The target is a DUF1798 family protein from Staphylococcus massiliensis, and the sequence used here may be just one domain of it.

Target sequence: MDRHVLKELQVILDEIFQRFTSSKEGHAYDFYKEVVPYTKEVDAKLDLLIEEKQNIVELPYMNPMKFDNFIEHFKELTVECHFDKSRKLFIEKHKAVTYDLNYIQQHLGDIDV

The binder is an 82-residue minibinder with three helices.

Starting binder: DEDEEEEEEELIEALQSALLFSAARIIQMKEEKSIEELAPIFRIFIAIVQFMEEQEENERIRKRLENIKKQLEKILEQMESQ

Modelled complex:
């Protein structure tokens, strides 16, 4: 696994939060020119992580369903952050996705060894 | 009362997310399809939300549905202006 991809995804989660903050402040993103291309870019990076699913689901406290939910929620955040949505629900999902990504990054070195 | 309104609001939030996510996925497929093929799908989404808005008795929830409809209308407008 290229650890660079995990770092990029962590930066993306920070960007997602910043975009959500801008949306709550009234910034309007162009769906066709800004939202969709962003989701495509992130999906491509998530596909690289999905290629490691077999290894990731072997980690303690991980399983195929938790991994699939993590990927699905990550993808949902890439769209949702561009709209004025519930702050409570967004932050809860963002925290859960961030926790899962950090867990994978922290323990993936154990798998490679 | 407030518990029921909170539960309904969460369902509306989930509906909004499902519609926006679906719209993004549909547009991502666009390289193989024309705007003329995709626009009717968005018009169906808008019609469904408008029907729900017209049936909704709770003013706060109705406003949420109106906002969702306006978001979808803006997406369609942006797509057709390309």
């Amino acid at each position: 696994m290229d650890r660079h991809v995990l770092k990029e995804l962590q930066v993306i989660l920070d960007e997602i939060f910043q975009r959500f903050t801008s949306s709550k402040e009234g910034h309007a993103y162009d769906f066709y020119k800004e939202v969709v291309p962003y989701t495509k870019e992130v999906d491509a990076k998530l596909d690289l992580l999905i290629e490691e699913k077999q290894n990731i689901v072997e980690l303690p406290y991980m399983n195929p369903m938790k991994f699939d939910n993590f990927i699905e929620h990550f993808k949902e955040l890439t769209v949702e952050c561009h709209f004025d949505k519930s702050r409570k629900l967004f932050i809860e999902k963002h925290k859960a996705v961030t926790y899962d990504l950090n867990y994978i990054q922290q323990h993936l070195g154990d798998i490679d060894v | 009362d407030e518990d029921e309104e909170e539960e309904e609001e969460e369902l509306i939030e989930a509906l909004q997310s499902a519609l926006l996510f679906s719209a993004a996925r549909i547009i991502q497929m666009k390289e193989e399809k024309s705007i003329e093929e995709l626009a009717p799908i968005f018009r169906i989404f808008i019609a469904i939300v408008q029907f729900m808005e017209e049936q909704e008795e709770n003013e706060r929830i109705r406003k949420r549905l109106e906002n969702i409809k306006k978001q979808l209308e803006k997406i369609l407008e942006q797509m057709e202006s390309q």

The site on the target combines helices and loops. Its helices contribute V36, T39, K40 and D43 in one stretch, and K75, E76, V79 and E80 in another. One loop carries D30, F31 and Y32, and a second runs from F83 through D84 and K85 to S86, with L89 just beyond. The binder lays its first helix across this surface, while its third helix reaches the loops.

All structures and outcomes here are predictions, with no affinity measurements behind them. Each candidate introduces mutations into the running best, which is at first the starting binder, and is compared with it.

## Candidate 1: E6Q

With E6Q, predicted affinity stays about level. Binder E6, early in the first helix, only grazes target K88, and glutamine makes no lasting contact. The negative charge at this edge of the interface appears dispensable, and the running best is unchanged.

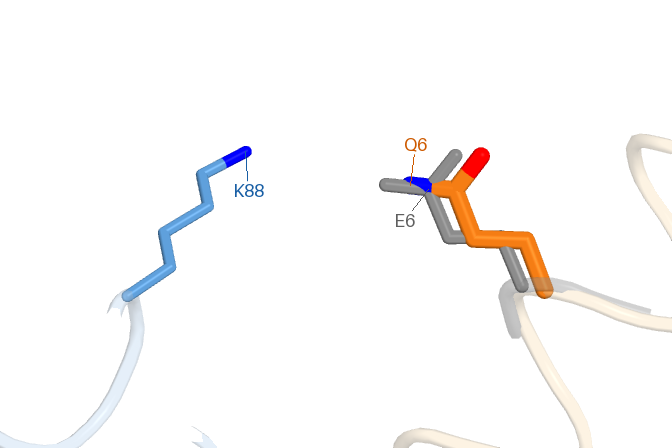
E6Q near target K88, with the old side chain in gray, the new one in orange and target residues in blue. Throughout, dashed lines are the polar contacts of just the one model drawn; the text follows the consensus of the predictions, so the two can differ.

## Candidate 2: E6K and Q16D

Combining E6K and Q16D makes predicted affinity fall sharply. Binder E6 had brushed target K88, and Q16, also in the first helix, had hydrogen-bonded to target K85 and rested against it. The new complex cannot be placed with confidence, so there are no replacement contacts to interpret. Either mutation could be responsible, and both are dropped.

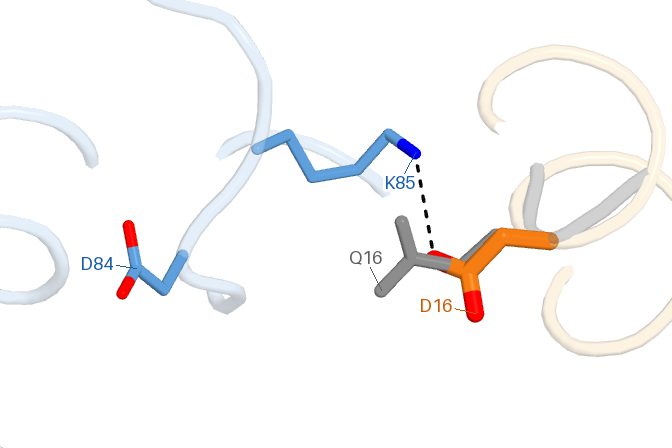
Q16D beside target D84 and K85.

## Candidate 3: E13D

Predicted affinity rises with E13D. In the binder's first helix, E13 forms a salt bridge with target K85, makes backbone hydrogen bonds involving K85 and S86, and lies against S86 and L89. Aspartate keeps all of this except the close fit against S86, and binder Q16 gains a hydrogen bond to the backbone of target D84.

Aspartate offers the same charge on a side chain one carbon shorter, which may hold the loop with less flexibility to give up. This becomes the running best.

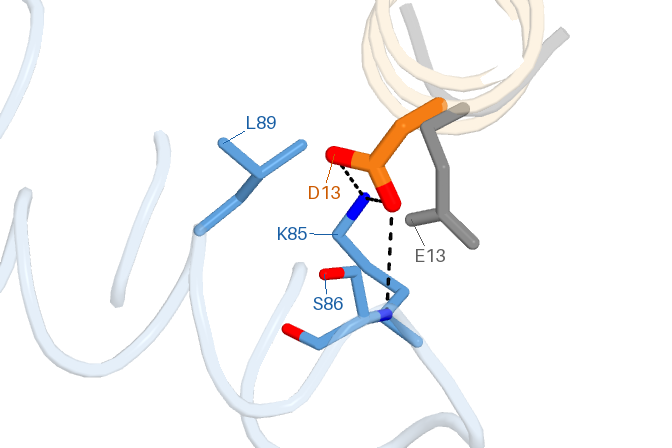
E13D with target K85, S86 and L89.

## Candidate 4: F21R

F21R brings a fall in predicted affinity. The phenylalanine, midway along the binder's first helix, rests against target K75. Arginine instead forms a salt bridge with target E72, while binder R25 loses its bridge to target D43. Lysine has a long hydrocarbon stem, and covering it with a ring is plausibly worth more than the new ion pair. F21 stays.

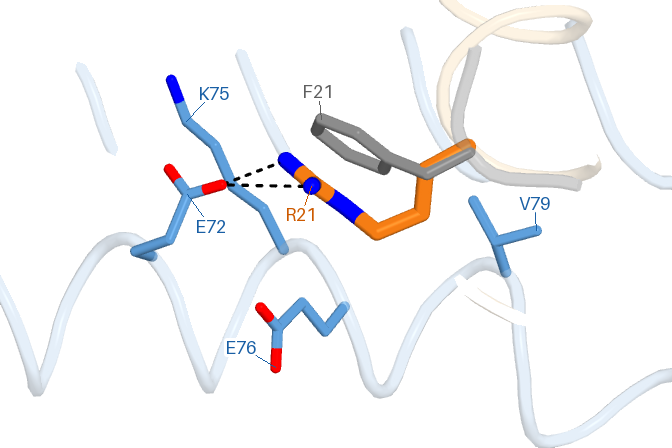
F21R among target E72, K75, E76 and V79.

## Candidate 5: N67K

N67K leaves predicted affinity essentially where it was. Binder N67, in the third helix, skims target D84, whereas lysine lies against it and forms a salt bridge. Charged groups must shed water to pair, which may cancel the benefit. The mutation is not kept.

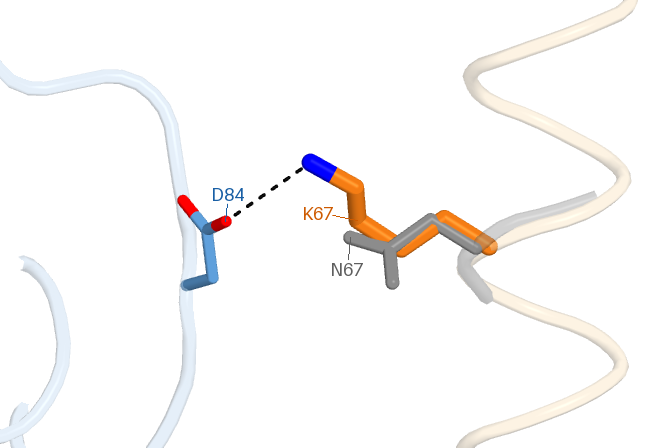
N67K next to target D84.

## Candidate 6: A24G and Q78V

When A24G and Q78V come together, predicted affinity falls. Binder A24, in the first helix, sits against target F31, and glycine leaves only glancing contact with F31 and V36. Binder Q78, in the third helix, touches target D30 and hydrogen-bonds to the F31 backbone. Valine cannot make that side-chain bond and leans on target Y32 instead.

Both mutations loosen the hold on the same loop, so the cost cannot be divided between them. Neither is retained.

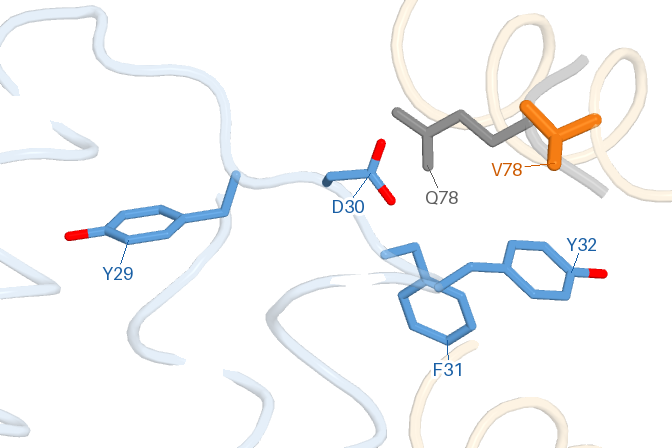
Q78V beside target Y29, D30, F31 and Y32.

## Candidate 7: L20I

After L20I, predicted affinity hardly moves. Leucine in the binder's first helix meets target F83, and isoleucine touches V79 and E80 as well. The two side chains have the same size and similar hydrophobicity, and either seems to fill this space adequately. The running best keeps leucine.

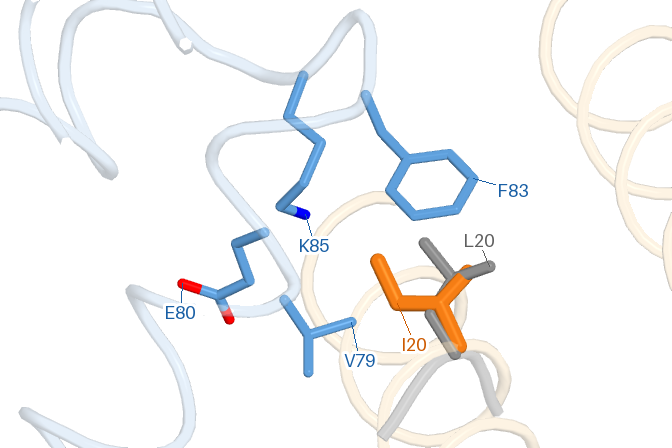
L20I with target V79, E80, F83 and K85.

## Candidate 8: R25K

R25K makes no appreciable difference to predicted affinity. Binder R25, in the first helix, forms a salt bridge with target D43 but also sits near the like charge of target K75. Lysine preserves the bridge without that close approach. Either basic residue appears to serve, and arginine remains.

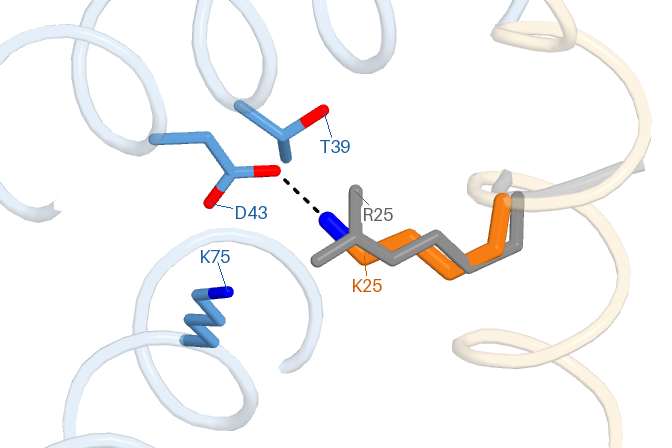
R25K near target T39, D43 and K75.

## Candidate 9: Q28R

With Q28R, predicted affinity rises sharply. Binder Q28, late in the first helix, hydrogen-bonds to target T39 and touches K40. Arginine gives up that hydrogen bond, lies along target V36, K40 and D43, and forms a salt bridge with D43.

The likely advantage is that one side chain both covers the helix surface and delivers a positive charge to the acid. At the other end of the site, binder D13 also settles against target K85 and S86. This is the new running best.

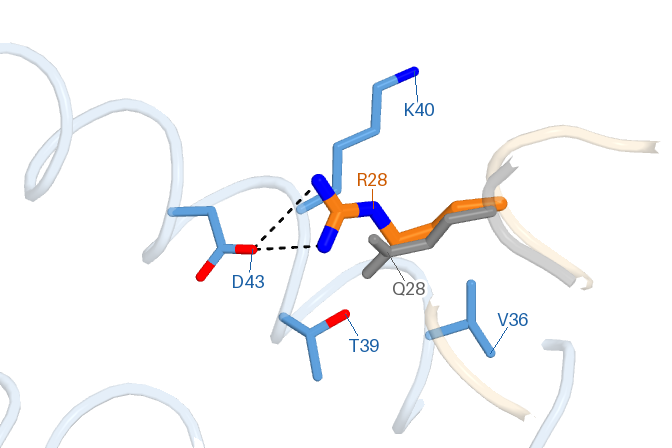
Q28R with target V36, T39, K40 and D43.

## Candidate 10: Q16A

Predicted affinity falls with Q16A. By now binder Q16 only brushes target F83, D84 and K85, and alanine loses even that. Binder D13 also slips off target L89, and binder R64 no longer lies against target D84 and K85. A lightly engaged polar residue may therefore help its neighbours sit well on the loop. Alanine is not adopted.

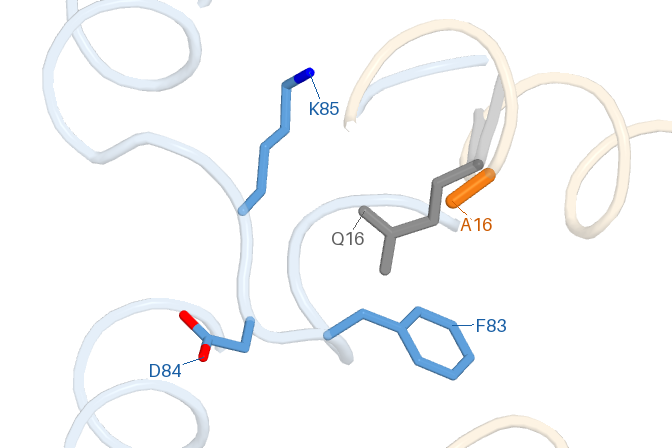
Q16A facing target F83, D84 and K85.

## Candidate 11: R28K

R28K sends predicted affinity down steeply. Lysine keeps the salt bridge to target D43 and the contact with K40, and it hydrogen-bonds to T39. However, it no longer lies against target V36 or D43, and binder R25 loses its own bridge to D43.

Positive charge alone is apparently insufficient here. Arginine's longer reach and broad, flat tip probably supply a fit that neither lysine nor glutamine matches, and R28 stays.

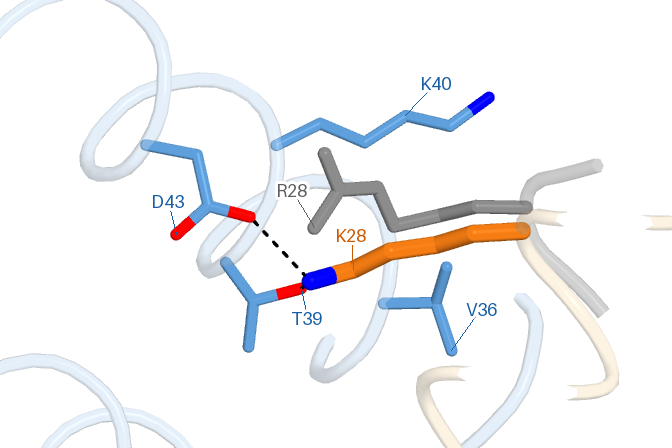
R28K with target V36, T39, K40 and D43.

## Candidate 12: I35M and R64G

The pair I35M and R64G produces a large fall in predicted affinity. Binder I35, in the second helix, has only a faint contact with target Y32, which methionine loses. Binder R64, in the third helix, rests against target D84 and K85, forming a salt bridge with D84 and a hydrogen bond to its backbone. Glycine offers none of this, and binder N67 also loses its hydrogen bond to D84.

Losing the arginine looks the likelier cause, especially as glycine tends to destabilize helices, but neither mutation is tested alone. Both are discarded.

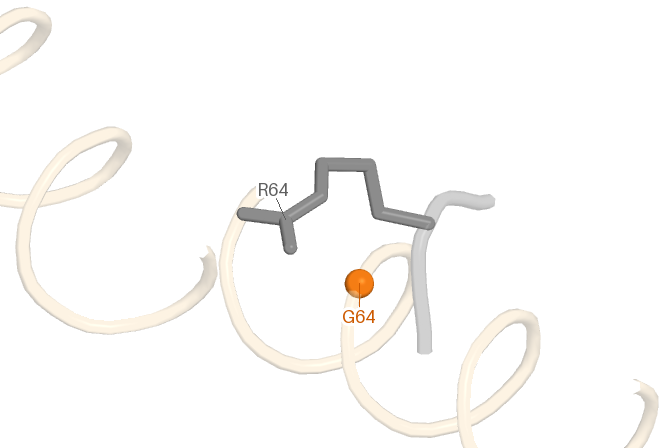
R64G, with the old binder overlaid on the new pose and no target residue near enough to draw.

## Candidate 13: R25F and M79V

With R25F and M79V together, predicted affinity falls. Phenylalanine at binder position 25 gives up the salt bridge to target D43 and finds nothing in exchange. At the end of the binder's third helix, M79 reaches target Y32, but the shorter valine does not. Either loss could matter, and the running best stands.

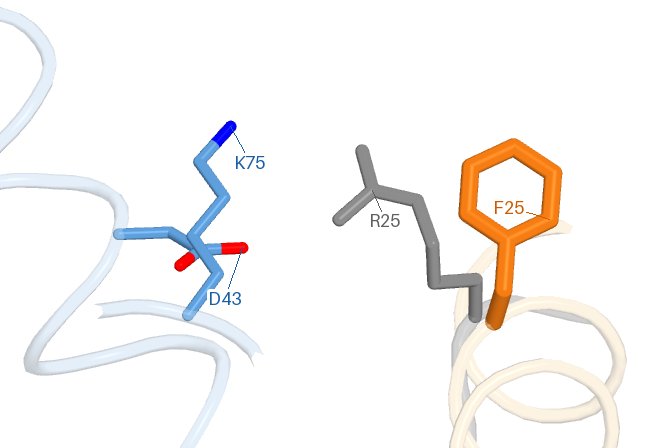
R25F near target D43 and K75.

## Candidate 14: Q16N and K74Q

Predicted affinity rises when Q16N is combined with K74Q. Binder Q16 skims target F83, D84 and K85, while asparagine skims only D84. Binder position 74, in the third helix, has no persistent target contact as either lysine or glutamine.

The direct contacts do not explain the gain. Elsewhere, binder I68 now meets target D84 and binder Q71 hydrogen-bonds to its backbone, suggesting a better seating of the third helix. Neither mutation can be credited separately, and both enter the running best.

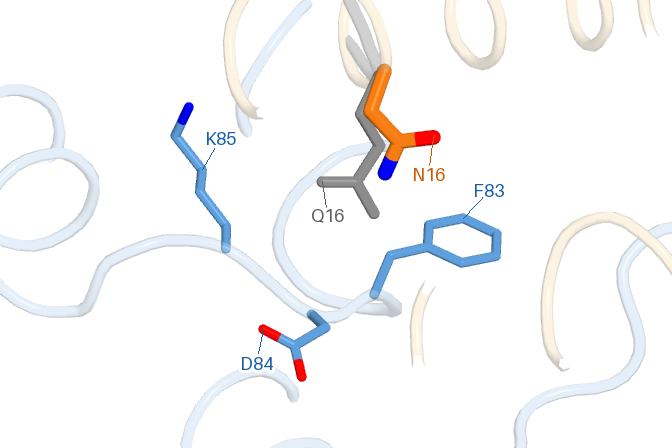
Q16N beside target F83, D84 and K85.

## Candidate 15: S17A

S17A causes a steep fall in predicted affinity. Serine, in the binder's first helix, sits against target E80 and hydrogen-bonds to it. Alanine keeps the contact but lacks the hydroxyl, which probably leaves a partly covered carboxylate short of a partner. Binder A24 also loses contact with target F31. Serine is retained.

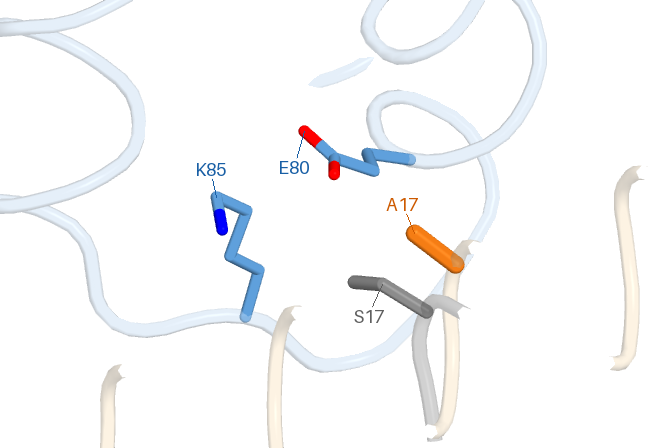
S17A with target E80 and K85.

## Candidate 16: L20A

Under L20A, predicted affinity falls. Alanine still touches target F83, as leucine does, and also meets E80, but the binder shifts position and its E10 and D13 come away from target L89. Since isoleucine is tolerated here, hydrophobic bulk seems to keep the helix properly seated. L20 stays.

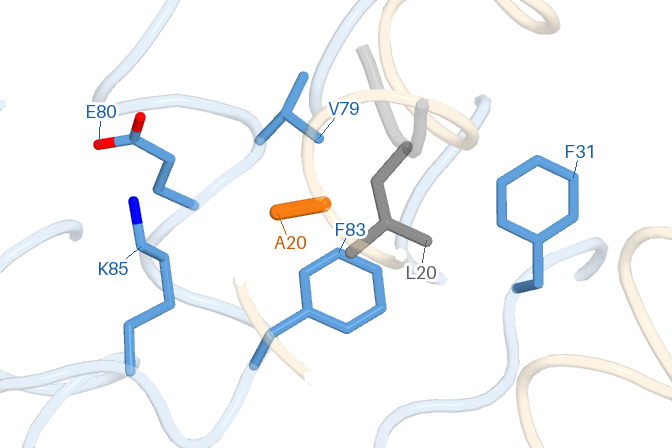
L20A among target F31, V79, E80, F83 and K85.

## Candidate 17: I26V

For I26V, predicted affinity is about the same. Neither side chain at this position in the binder's first helix engages the target consistently. Binder R25 loses its salt bridge to target D43 while binder R28 moves against that residue, with no evident net cost. The running best is unchanged.

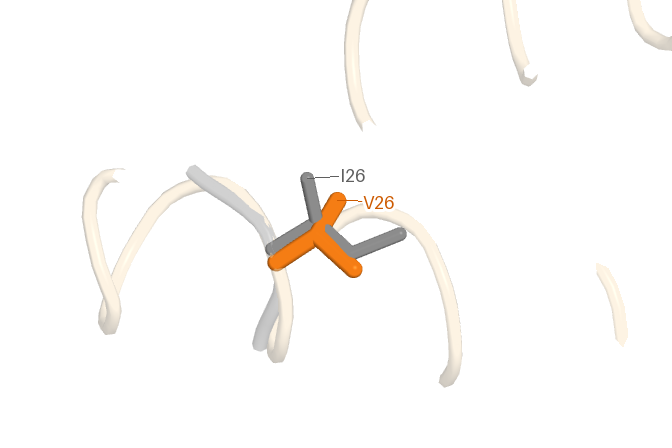
I26V, with no target residue near enough to draw.

## Candidate 18: A24G

On its own, A24G makes predicted affinity fall sharply. The binder's alanine methyl rests against target F31, whereas glycine only grazes target V79. Farther away, binder D13 loses its hydrogen bond to the backbone of target S86.

Removing the methyl probably both opens a gap and makes the helix more flexible. This agrees in direction with candidate 6, although the background differs. Alanine is kept.

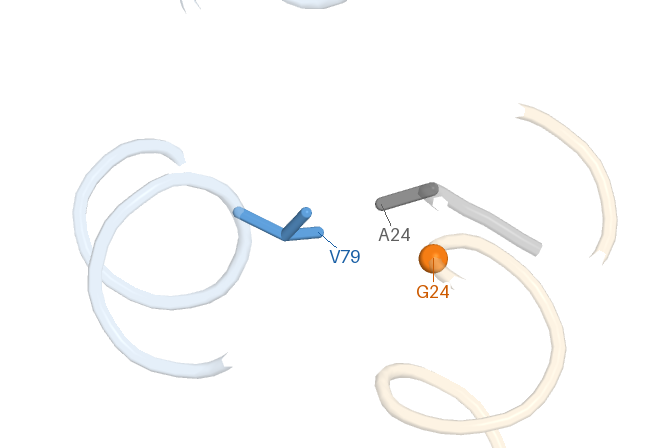
A24G near target V79, with the old binder overlaid on the new pose.

## The final design

The best design overall is candidate 14, which carries E13D, Q16N, Q28R and K74Q. Its predicted affinity is far above that of the starting binder, and its interface is modelled with confidence.

Final binder: DEDEEEEEEELIDALNSALLFSAARIIRMKEEKSIEELAPIFRIFIAIVQFMEEQEENERIRKRLENIKKQLEQILEQMESQ

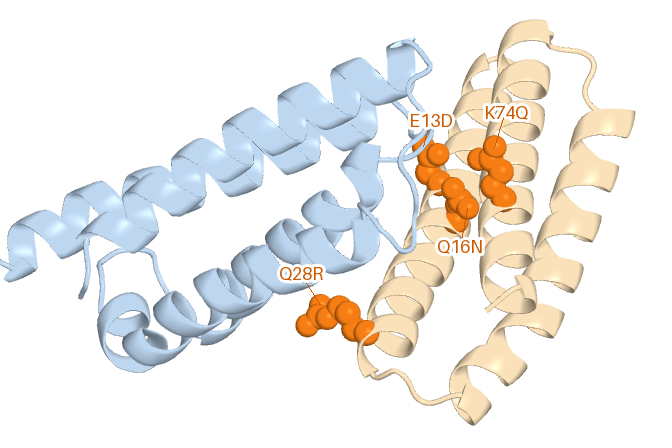
The whole final complex, with the target in pale blue, the binder in pale orange and side chains that differ from the start as orange spheres.

## What this target wants

The predictions favor a first helix with specific polar partners for the target's charges. At binder position 13, aspartate is preferred over glutamate against the target's K85 and S86. Position 17 favors serine, whose hydroxyl pairs with target E80. Position 28 strongly favors arginine, spanning target V36, K40 and D43, while position 25 accepts arginine or lysine.

Among these polar contacts, the predictions favor a close nonpolar fit: leucine or isoleucine at binder position 20 against target F83, phenylalanine at 21 against target K75, and alanine at 24 against target F31. In the third helix, R64 at target D84 and Q78 and M79 at the target's Y32 loop look worth keeping, though each is changed only alongside another mutation. Asparagine at binder position 16 is likewise supported only together with Q74.

The changes to avoid, by these predictions, are alanine at binder positions 16, 17 or 20, arginine at 21, glycine at 24 and lysine at 28. An added salt bridge does not by itself raise predicted affinity, and charge appears to help most when the side chain carrying it also fits the surface.